# Engineering an antibody Fv against a RelE family toxin

The target is the RelE family toxin component of a toxin-antitoxin system from the Microgenomates group.

Target sequence: MKVIYHPEVDKTIRDLSNKENSRVVKVVDFFESSKFLLDQKYLKKIMKGLWELRAGRYRLLFGISGGNAIVTRLFLKKTQKTPDREIKLAIKRLNEYEQ

Starting Fv, numbered sequentially along each chain: VH: EVQLQESGPSLVKPSQTLSLTCSVTGDSSNIIYWNWIRKFPGNKLEYMGYIYDDGDITYSPSLKSRISITRDTSKNQHYLQLNSVTSEDTATYYCASMGGSGDDARIYWGQGTTLTVSS VL: DIVMTQSHKFMSTSVGHRVSITCKASQDIDQFLAWYQQKPGQSPKLLIYWAYDRYTGVPDRFTGSGSGTDFTLTISNVQSEDLADYFCQQRSGDIRTFGGGTKLEIK

Here is the predicted structure of the unmutated complex.
């Protein structure tokens, strides 16, 4: 299973500081190697077809398409709850890959 | 490949502190976290706690007041301390880890060490 | 804590037969369920994770099923080396918890 980034997420990753980028990449590497063996420190189910990777305070929302993890949102979490706006946008972007 | 080995005393008296070491050999660079688990004489398994690659620790709520997990990364060792033990702490103690690279996720377990709490 | 219940402490079967081991969670754990096998004198070994996925090197006669609260490990064509304790484990809560285990005996 490979991790694929939506173009806007890929741009966001490139714009992170070196420290922030390294933290995100490390957790993505953990997911690519361990998949759903990861525990809730790094991985949480948001809803059917949507998961969250957790890299410090950063969150990556993804779904599975074509045997790959498609990361459709990357944001800095400011509260305990994942914002509904991020969930809605993640789902909308996933539809671009499911067709 | 990673190998784990538990070590420590096999007998501890009630009210004392149980102390165990997990020694890690092999390539541990991709290890995500390390666990301590125990198996009671009645065949029940219990997660005690885990320490992550970044140093974060999670303890079982039932043990939180008595347990300490620490590590020495220069020695590739992880330590379990359990204070104020009773006969109910008699068990086989395991360390375990998870990690891997590429498509090769791996779960590693030590052989386990049996510790008896008895006067 | 999420309580995992394996209603049968012991089960007995014969080589070539099929056996199913059940596990019930005290709350919805989705698919965050794993099955472990522990043979006499050995450390536990992961068989199934994500309720359905076989761990590396696990024979296809081991299958997992269920979601939410009710889960089953099925062993088809039981072999003599399948003599072991089988534990379910939830990975949904802050702390992982195990079921009480099911000892599989081979006649």
């Amino acid at each position: 299973m490979k991790v694929i980034y939506h173009p806007e997420v890929d741009k966001t990753i490139r714009d992170l500081s070196n420290k922030e980028n390294s933290r995100v990449v490390k957790v993505v590497d953990f997911f690519e190697s361990s998949k759903f063996l990861l525990d809730q420190k790094y991985l949480k189910k948001i809803m059917k077809g949507l998961w969250e990777l957790r890299a410090g305070r950063y969150r990556l929302l993804f779904g599975i398409s074509g045997g790959n993890a498609i990361v459709t949102r990357l944001f800095l979490k400011k509260t305990q709850k994942t914002p509904d706006r991020e969930i809605k946008l993640a789902i909308k972007r996933l539809n671009e890959y499911e067709q | 490949e990673v190998q784990l080995q538990e070590s420590g005393p096999s007998l501890v008296k009630p009210s004392q502190t149980l102390s165990l070491t997990c020694s890690v050999t092999g390539d541990s660079s991709n290890i995500i976290y390390w666990n301590w688990i125990r198996k009671f004489p009645g065949n029940k398994l219990e997660y005690m706690g885990y320490i992550y690659d970044d140093g974060d620790i999670t303890y079982s709520p039932s043990l939180k007041s008595r347990i300490s997990i620490t590590r020495d990364t220069s020695k590739n060792q992880h330590y379990l301390q359990l204070n104020s033990v009773t006969s109910e702490d008699t068990a086989t103690y395991y360390c375990a880890s998870m990690g891997g690279s590429g498509d090769d996720a791996r779960i590693y377990w030590g052989q386990g060490t049996t510790l008896t709490v008895s006067s | 804590d999420i309580v995992m219940t394996q209603s049968h402490k012991f089960m007995s079967t014969s080589v070539g037969h099929r056996v199913s081991i059940t596990c019930k969670a005290s709350q919805d754990i989705d698919q965050f369920l794993a099955w472990y096998q522990q043979k006499p004198g050995q450390s536990p070994k992961l068989l199934i994770y994500w309720a359905y996925d076989r761990y590396t090197g696990v024979p296809d006669r081991f299958t997992g099923s269920g979601s939410g609260t009710d889960f089953t490990l099925t062993i088809s064509n039981v072999q003599s080396e399948d003599l072991a304790d089988y534990f379910c484990q939830q990975r949904s809560g802050d702390i992982r918890t195990f079921g009480g285990g099911t000892k599989l005996e081979i006649k």

All structures and binding outcomes described here are predictions from modelled complexes, not measurements.

## Variant 1

VH p.Tyr33Phe removes a hydroxyl in CDR-H1, and VH p.Gly102Ala adds a methyl in CDR-H3. VH Tyr33 grazes target Leu37 and Asp39, while VH Gly102 grazes target Ser33.

Against the baseline (the best design so far), the pair likely loses heavily on binding and is discarded. No reliable binding geometry emerges, so contacts cannot explain the loss.

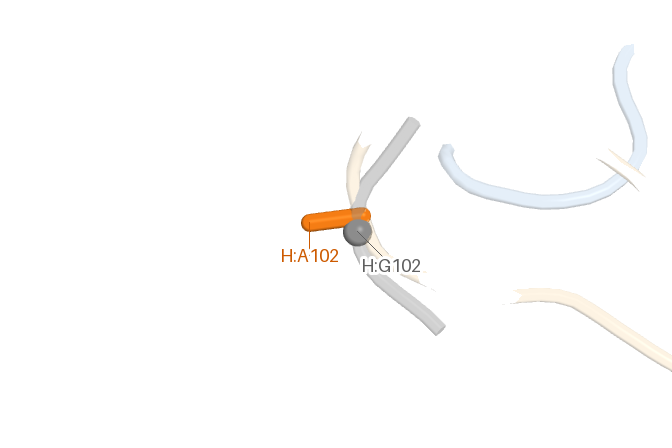
VH p.Gly102Ala has no target residue near enough to draw; close-ups show old side chains in gray, new ones in orange and target residues in blue. In every panel, a dashed line is a polar contact in that particular model; the discussion ignores those that don't recur across predictions.

## Variant 2

VH p.Tyr52Gln and VL p.Tyr49Asn replace rings with amides. VH Tyr52, in CDR-H2, hydrogen-bonds to target Asp39 and lies against Asp39, Lys41 and Tyr42. VL Tyr49, in the framework, touches target Leu37.

The predicted verdict is strongly detrimental, and the baseline stands. The complex cannot be modelled confidently, but small amides plausibly cover this surface less well than aromatic rings.

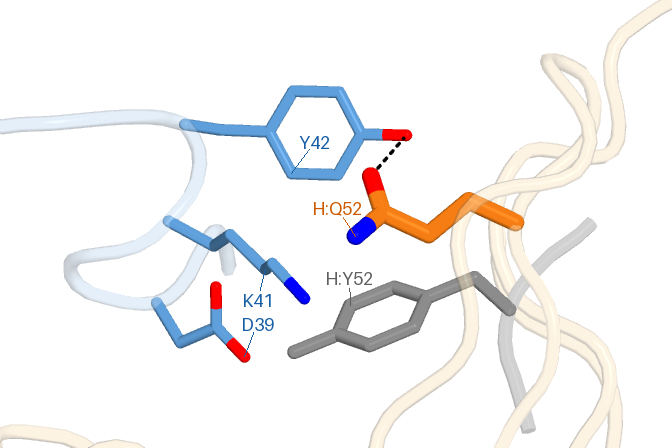
VH p.Tyr52Gln is shown with target Asp39, Lys41 and Tyr42.

## Variant 3

VH p.Ile32Leu reshapes a CDR-H1 side chain nestled against target Phe30, Leu38 and Tyr42. VH p.Tyr52Arg replaces the ring beside target Asp39 and Lys41.

Incorporating both is expected to reduce affinity sharply, so neither is kept. The Fv's placement is uncertain, although target Lys41 might repel the arginine.

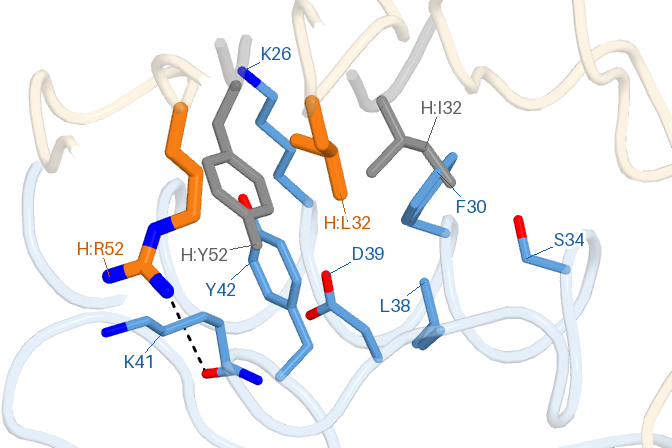
VH p.Ile32Leu and p.Tyr52Arg appear with target Phe30, Leu38, Asp39, Lys41 and Tyr42.

## Variant 4

VL p.Phe32Val shrinks a CDR-L1 residue resting on target Lys45, while VL p.Tyr49Gly removes the side chain touching target Leu37.

Under these changes, predicted affinity goes down steeply, and the baseline remains. There is no dependable structure to inspect, but lost aromatic packing is a reasonable explanation.

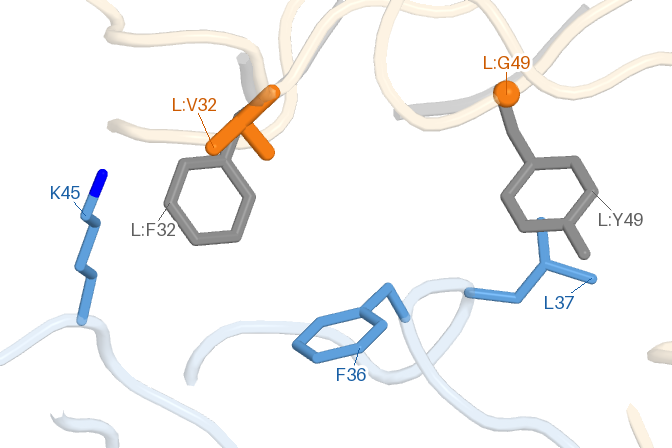
VL p.Phe32Val and p.Tyr49Gly are overlaid on the baseline complex beside target Phe36, Leu37 and Lys45.

## Variant 5

VH p.Ile32Leu now accompanies VH p.Tyr52Asp. Both original residues touch target Tyr42, and VH Tyr52 also hydrogen-bonds to target Asp39.

Against the baseline, this combination likely loses on binding and is dropped. VH Leu32 meets target Lys26, Phe30 and Tyr42 but not Leu38, and VH Asp52 forms salt bridges with target Arg23 and Lys41. Neighbors gain some packing, but VH Asp54 loses its bridge to target Lys41, and VL Asp30 and Phe32 lose packing against target Lys45. The new ion pairs apparently cannot repay these losses.

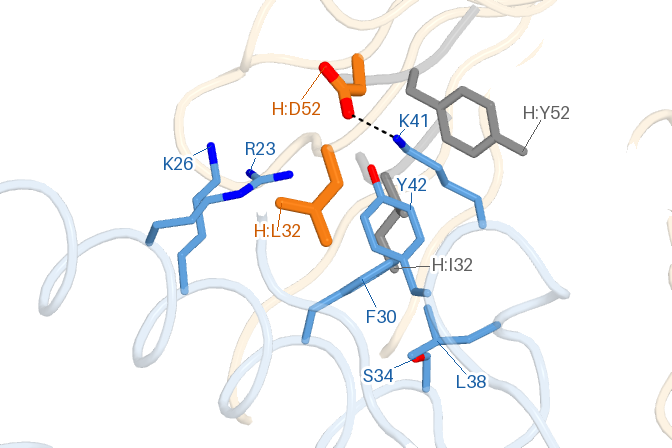
VH p.Ile32Leu and p.Tyr52Asp appear with target Arg23, Lys26, Phe30, Lys41 and Tyr42.

## Variant 6

VH p.Tyr52Val removes the ring lying against target Asp39, Lys41 and Tyr42. VH p.Ser101Thr enlarges a CDR-H3 residue that brushes target Ser33.

The computed verdict is detrimental, and the pair is set aside. No convincing arrangement of the complex results, though valine cannot supply tyrosine's side-chain hydrogen bond, which may contribute.

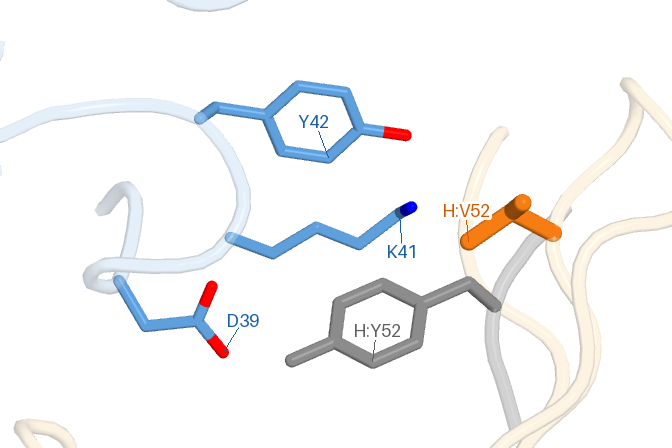
VH p.Tyr52Val is shown with target Asp39, Lys41 and Tyr42.

## Variant 7

VH p.Ile32Asp puts a charge where isoleucine meets target Phe30, Leu38 and Tyr42. VL p.Tyr49Val shortens the residue touching target Leu37.

Incorporating them is predicted to reduce affinity greatly, so the baseline stays. The binding mode is unresolved; burying a carboxylate among hydrophobic groups and removing a ring could both be costly.

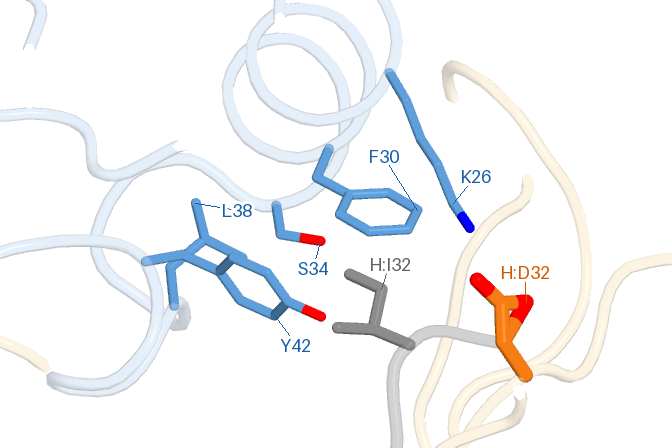
VH p.Ile32Asp is overlaid on the baseline complex near target Phe30, Leu38 and Tyr42.

## Variant 8

VH p.Ser101Thr comes alone, adding a methyl to the serine that skims target Ser33.

Under this change, predicted affinity goes down, and serine is retained. Threonine makes the same faint contact, leaving the loss unexplained, though its branching might constrain the loop. This change may also account for some of the loss in variant 6.

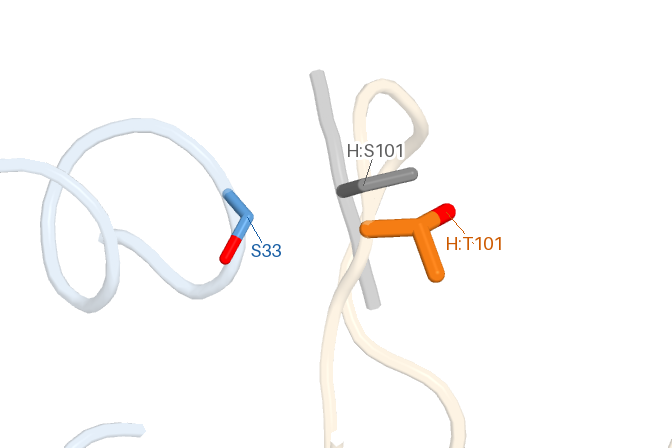
VH p.Ser101Thr is shown beside target Ser33.

## Variant 9

VH p.Ile32Leu is paired with VL p.Phe32Trp. The isoleucine contacts target Phe30, Leu38 and Tyr42, and the phenylalanine contacts target Lys45.

Against the baseline, the pair likely wins on binding, and both changes are carried forward. VL Trp32 lies against target Asp39, Gln40 and Leu43, while VH Leu32 keeps target Phe30 and Tyr42. VH Ile107 gains packing with target Leu37, and VL Tyr49 with target Phe36; VH Met98 loses it with target Leu38, and VL Asp30 with target Lys45. The larger indole may cover the target loop better, but this variant cannot separate the two changes.

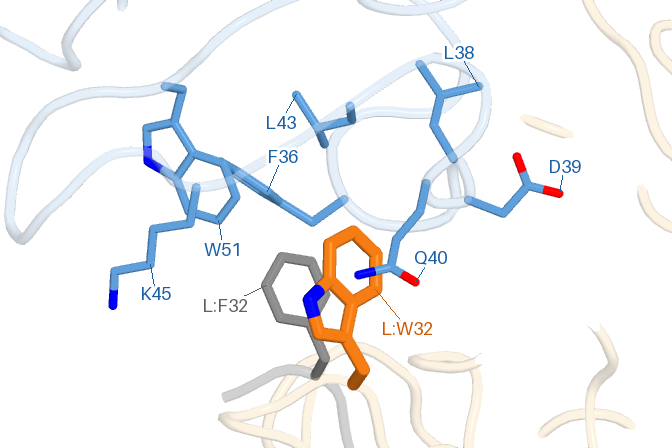
VL p.Phe32Trp is shown with target Asp39, Gln40, Leu43, Lys45 and their neighbors.

## Variant 10

VH p.Asp103Leu and p.Ile107Tyr both alter CDR-H3. The aspartate lightly touches target Glu32, Ser33 and Lys35, and the isoleucine rests on target Leu37.

The predicted verdict is detrimental, and neither is adopted. VH Leu103 remains peripheral, while VH Tyr107 finds no consistent partner. Lost hydrophobic contact with target Leu37 is a possible cause.

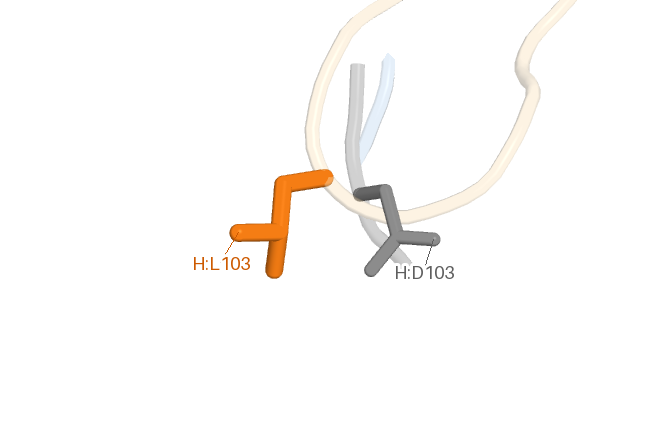
VH p.Asp103Leu is shown with no target residue close enough to draw.

## Variant 11

VH p.Asp54Glu lengthens a CDR-H2 acid that pairs with target Lys41. VL p.Gly93Gln adds a side chain where CDR-L3 grazes target Gln40.

Incorporating both is expected to reduce affinity, leaving the baseline in place. VH Glu54 switches its salt bridge to target Arg23, and VL Gln93 stays marginal. VL Trp32 gains contact with target Trp51, but VH Asp53 loses a hydrogen bond to target Tyr42. The acid's reach may matter as well as its charge, although losing glycine's flexibility could also hurt.

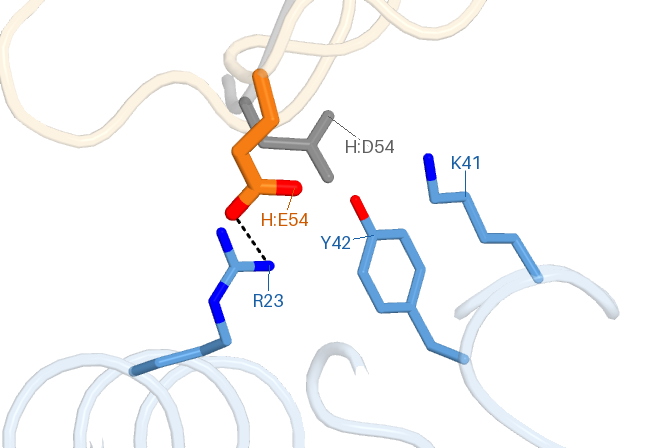
VH p.Asp54Glu appears with target Arg23, Lys41 and Tyr42.

## Variant 12

VH p.Gly100Ser and p.Asp104Ile alter two CDR-H3 residues that only brush target Ser33.

Under these changes, predicted affinity goes up, and the variant becomes the baseline. VH Ser100 now rests against target Phe30, while VH Ile104 still makes little contact. The added packing may help, as may removing an acid from the loop; their contributions are not separated.

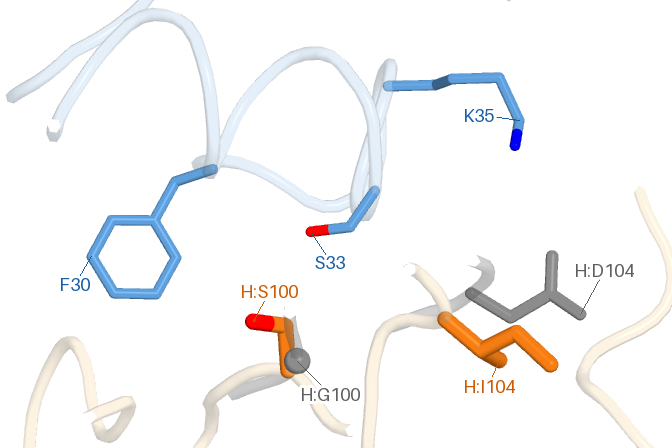
VH p.Gly100Ser and p.Asp104Ile appear with target Phe30, Ser33 and Lys35.

## Variant 13

VH p.Asn30Thr alters a CDR-H1 residue grazing target Phe30. VH p.Tyr52Thr replaces the tyrosine that hydrogen-bonds to target Asp39 and leans on Lys41 and Tyr42.

Against the baseline, the pair likely loses on binding and is rejected. Both threonines make only glancing contacts. CDR-H1 gains packing and backbone hydrogen bonds with target Lys26, but VH Asp54 loses its bridge to target Lys41. As in variant 5, this suggests that the tyrosine helps position that lysine.

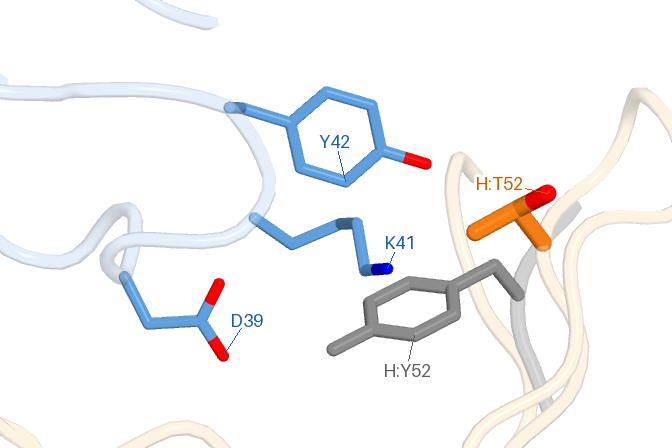
VH p.Tyr52Thr is shown with target Asp39, Lys41 and Tyr42.

## Variant 14

VH p.Met98Leu alters a CDR-H3 residue touching target Leu37. VL p.Arg96Ser replaces a CDR-L3 arginine that forms a salt bridge with target Asp39.

The computed verdict is inconsequential, so the baseline is unchanged. Leucine preserves the packing, while serine has no lasting contact. VH Leu32 gains a backbone hydrogen bond to target Tyr42, and VH Asp53 reaches target Phe30. Either the salt bridge contributes little or other gains offset its loss.

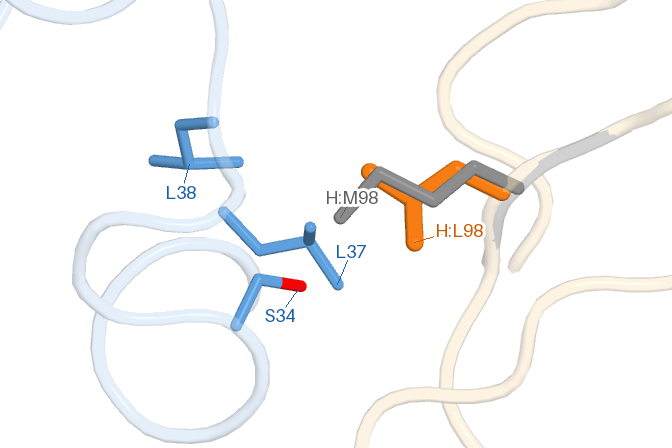
VH p.Met98Leu appears with target Ser34, Leu37 and Leu38.

## Variant 15

VL p.Ser92Tyr introduces a ring where CDR-L3 skims target Gln40.

Incorporating it is not expected to alter affinity appreciably, and serine stays. VL Tyr92 makes a backbone hydrogen bond to target Gln40. Such a bond needs no ring, so the extra bulk probably adds little.

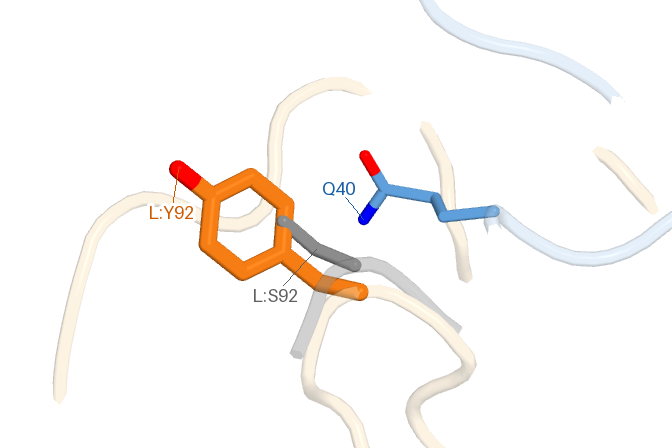
VL p.Ser92Tyr is shown beside target Gln40.

## Variant 16

VH p.Leu32Ile restores the starting residue where leucine touches target Phe30 and Tyr42.

Under this change, predicted affinity goes up, and isoleucine is kept. VH Ile32 retains both contacts, regains target Leu38 and adds a backbone hydrogen bond to target Tyr42; VH Asp53 also meets target Phe30. Branching nearer the backbone seems to fit this patch better. By inference, VL p.Phe32Trp drives the gain in variant 9.

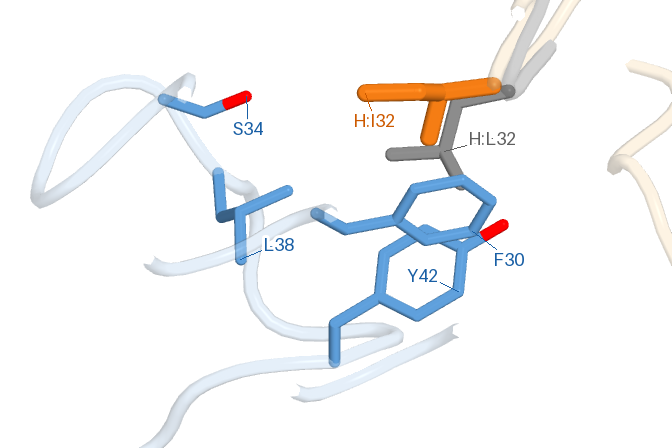
VH p.Leu32Ile appears with target Phe30, Ser34, Leu38 and Tyr42.

## What the target wants from a binder

The best design is variant 16, which differs from the start by VH p.Gly100Ser, VH p.Asp104Ile and VL p.Phe32Trp. It is predicted to bind far better than the starting Fv, with moderate confidence in the modelled interface.

Final sequence: VH: EVQLQESGPSLVKPSQTLSLTCSVTGDSSNIIYWNWIRKFPGNKLEYMGYIYDDGDITYSPSLKSRISITRDTSKNQHYLQLNSVTSEDTATYYCASMGSSGDIARIYWGQGTTLTVSS VL: DIVMTQSHKFMSTSVGHRVSITCKASQDIDQWLAWYQQKPGQSPKLLIYWAYDRYTGVPDRFTGSGSGTDFTLTISNVQSEDLADYFCQQRSGDIRTFGGGTKLEIK

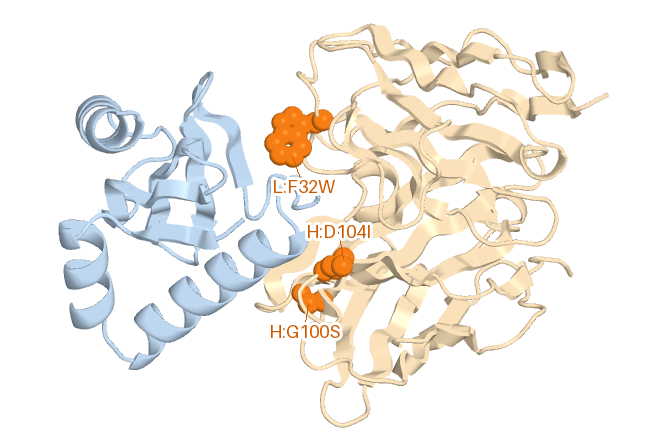
The final complex shows the target in pale blue and the Fv in pale orange, with side chains that differ from the start as orange spheres.

The predictions favor hydrophobic coverage of target Phe30 and the loop from Phe36 to Tyr42. Isoleucine at VH 32 fits target Phe30, Leu38 and Tyr42. VH Met98, VH Ile107, VL Tyr49 and VL Tyr55 surround target Leu37, while VL Trp50 covers target Phe36 and Trp51. A large aromatic suits VL 32, beside target Gln40, and VH Ser100 and Ile104 are favored as a pair.

Complementary polar groups border this core. VH Asp53, Asp54 and Asp56 engage the basic patch of target Arg23, Lys26 and Lys41. VL Arg91 bonds to the backbone of target Leu37. VH Tyr52 and VL Arg96 hold target Asp39, although that arginine may be replaceable.

The predictions discourage replacing VH Tyr52 or VL Tyr49: every variant that does so fares worse, though always with a second change present. They also caution against assuming that lightly contacting positions are free to vary, since one extra methyl at VH 101 lowers predicted affinity.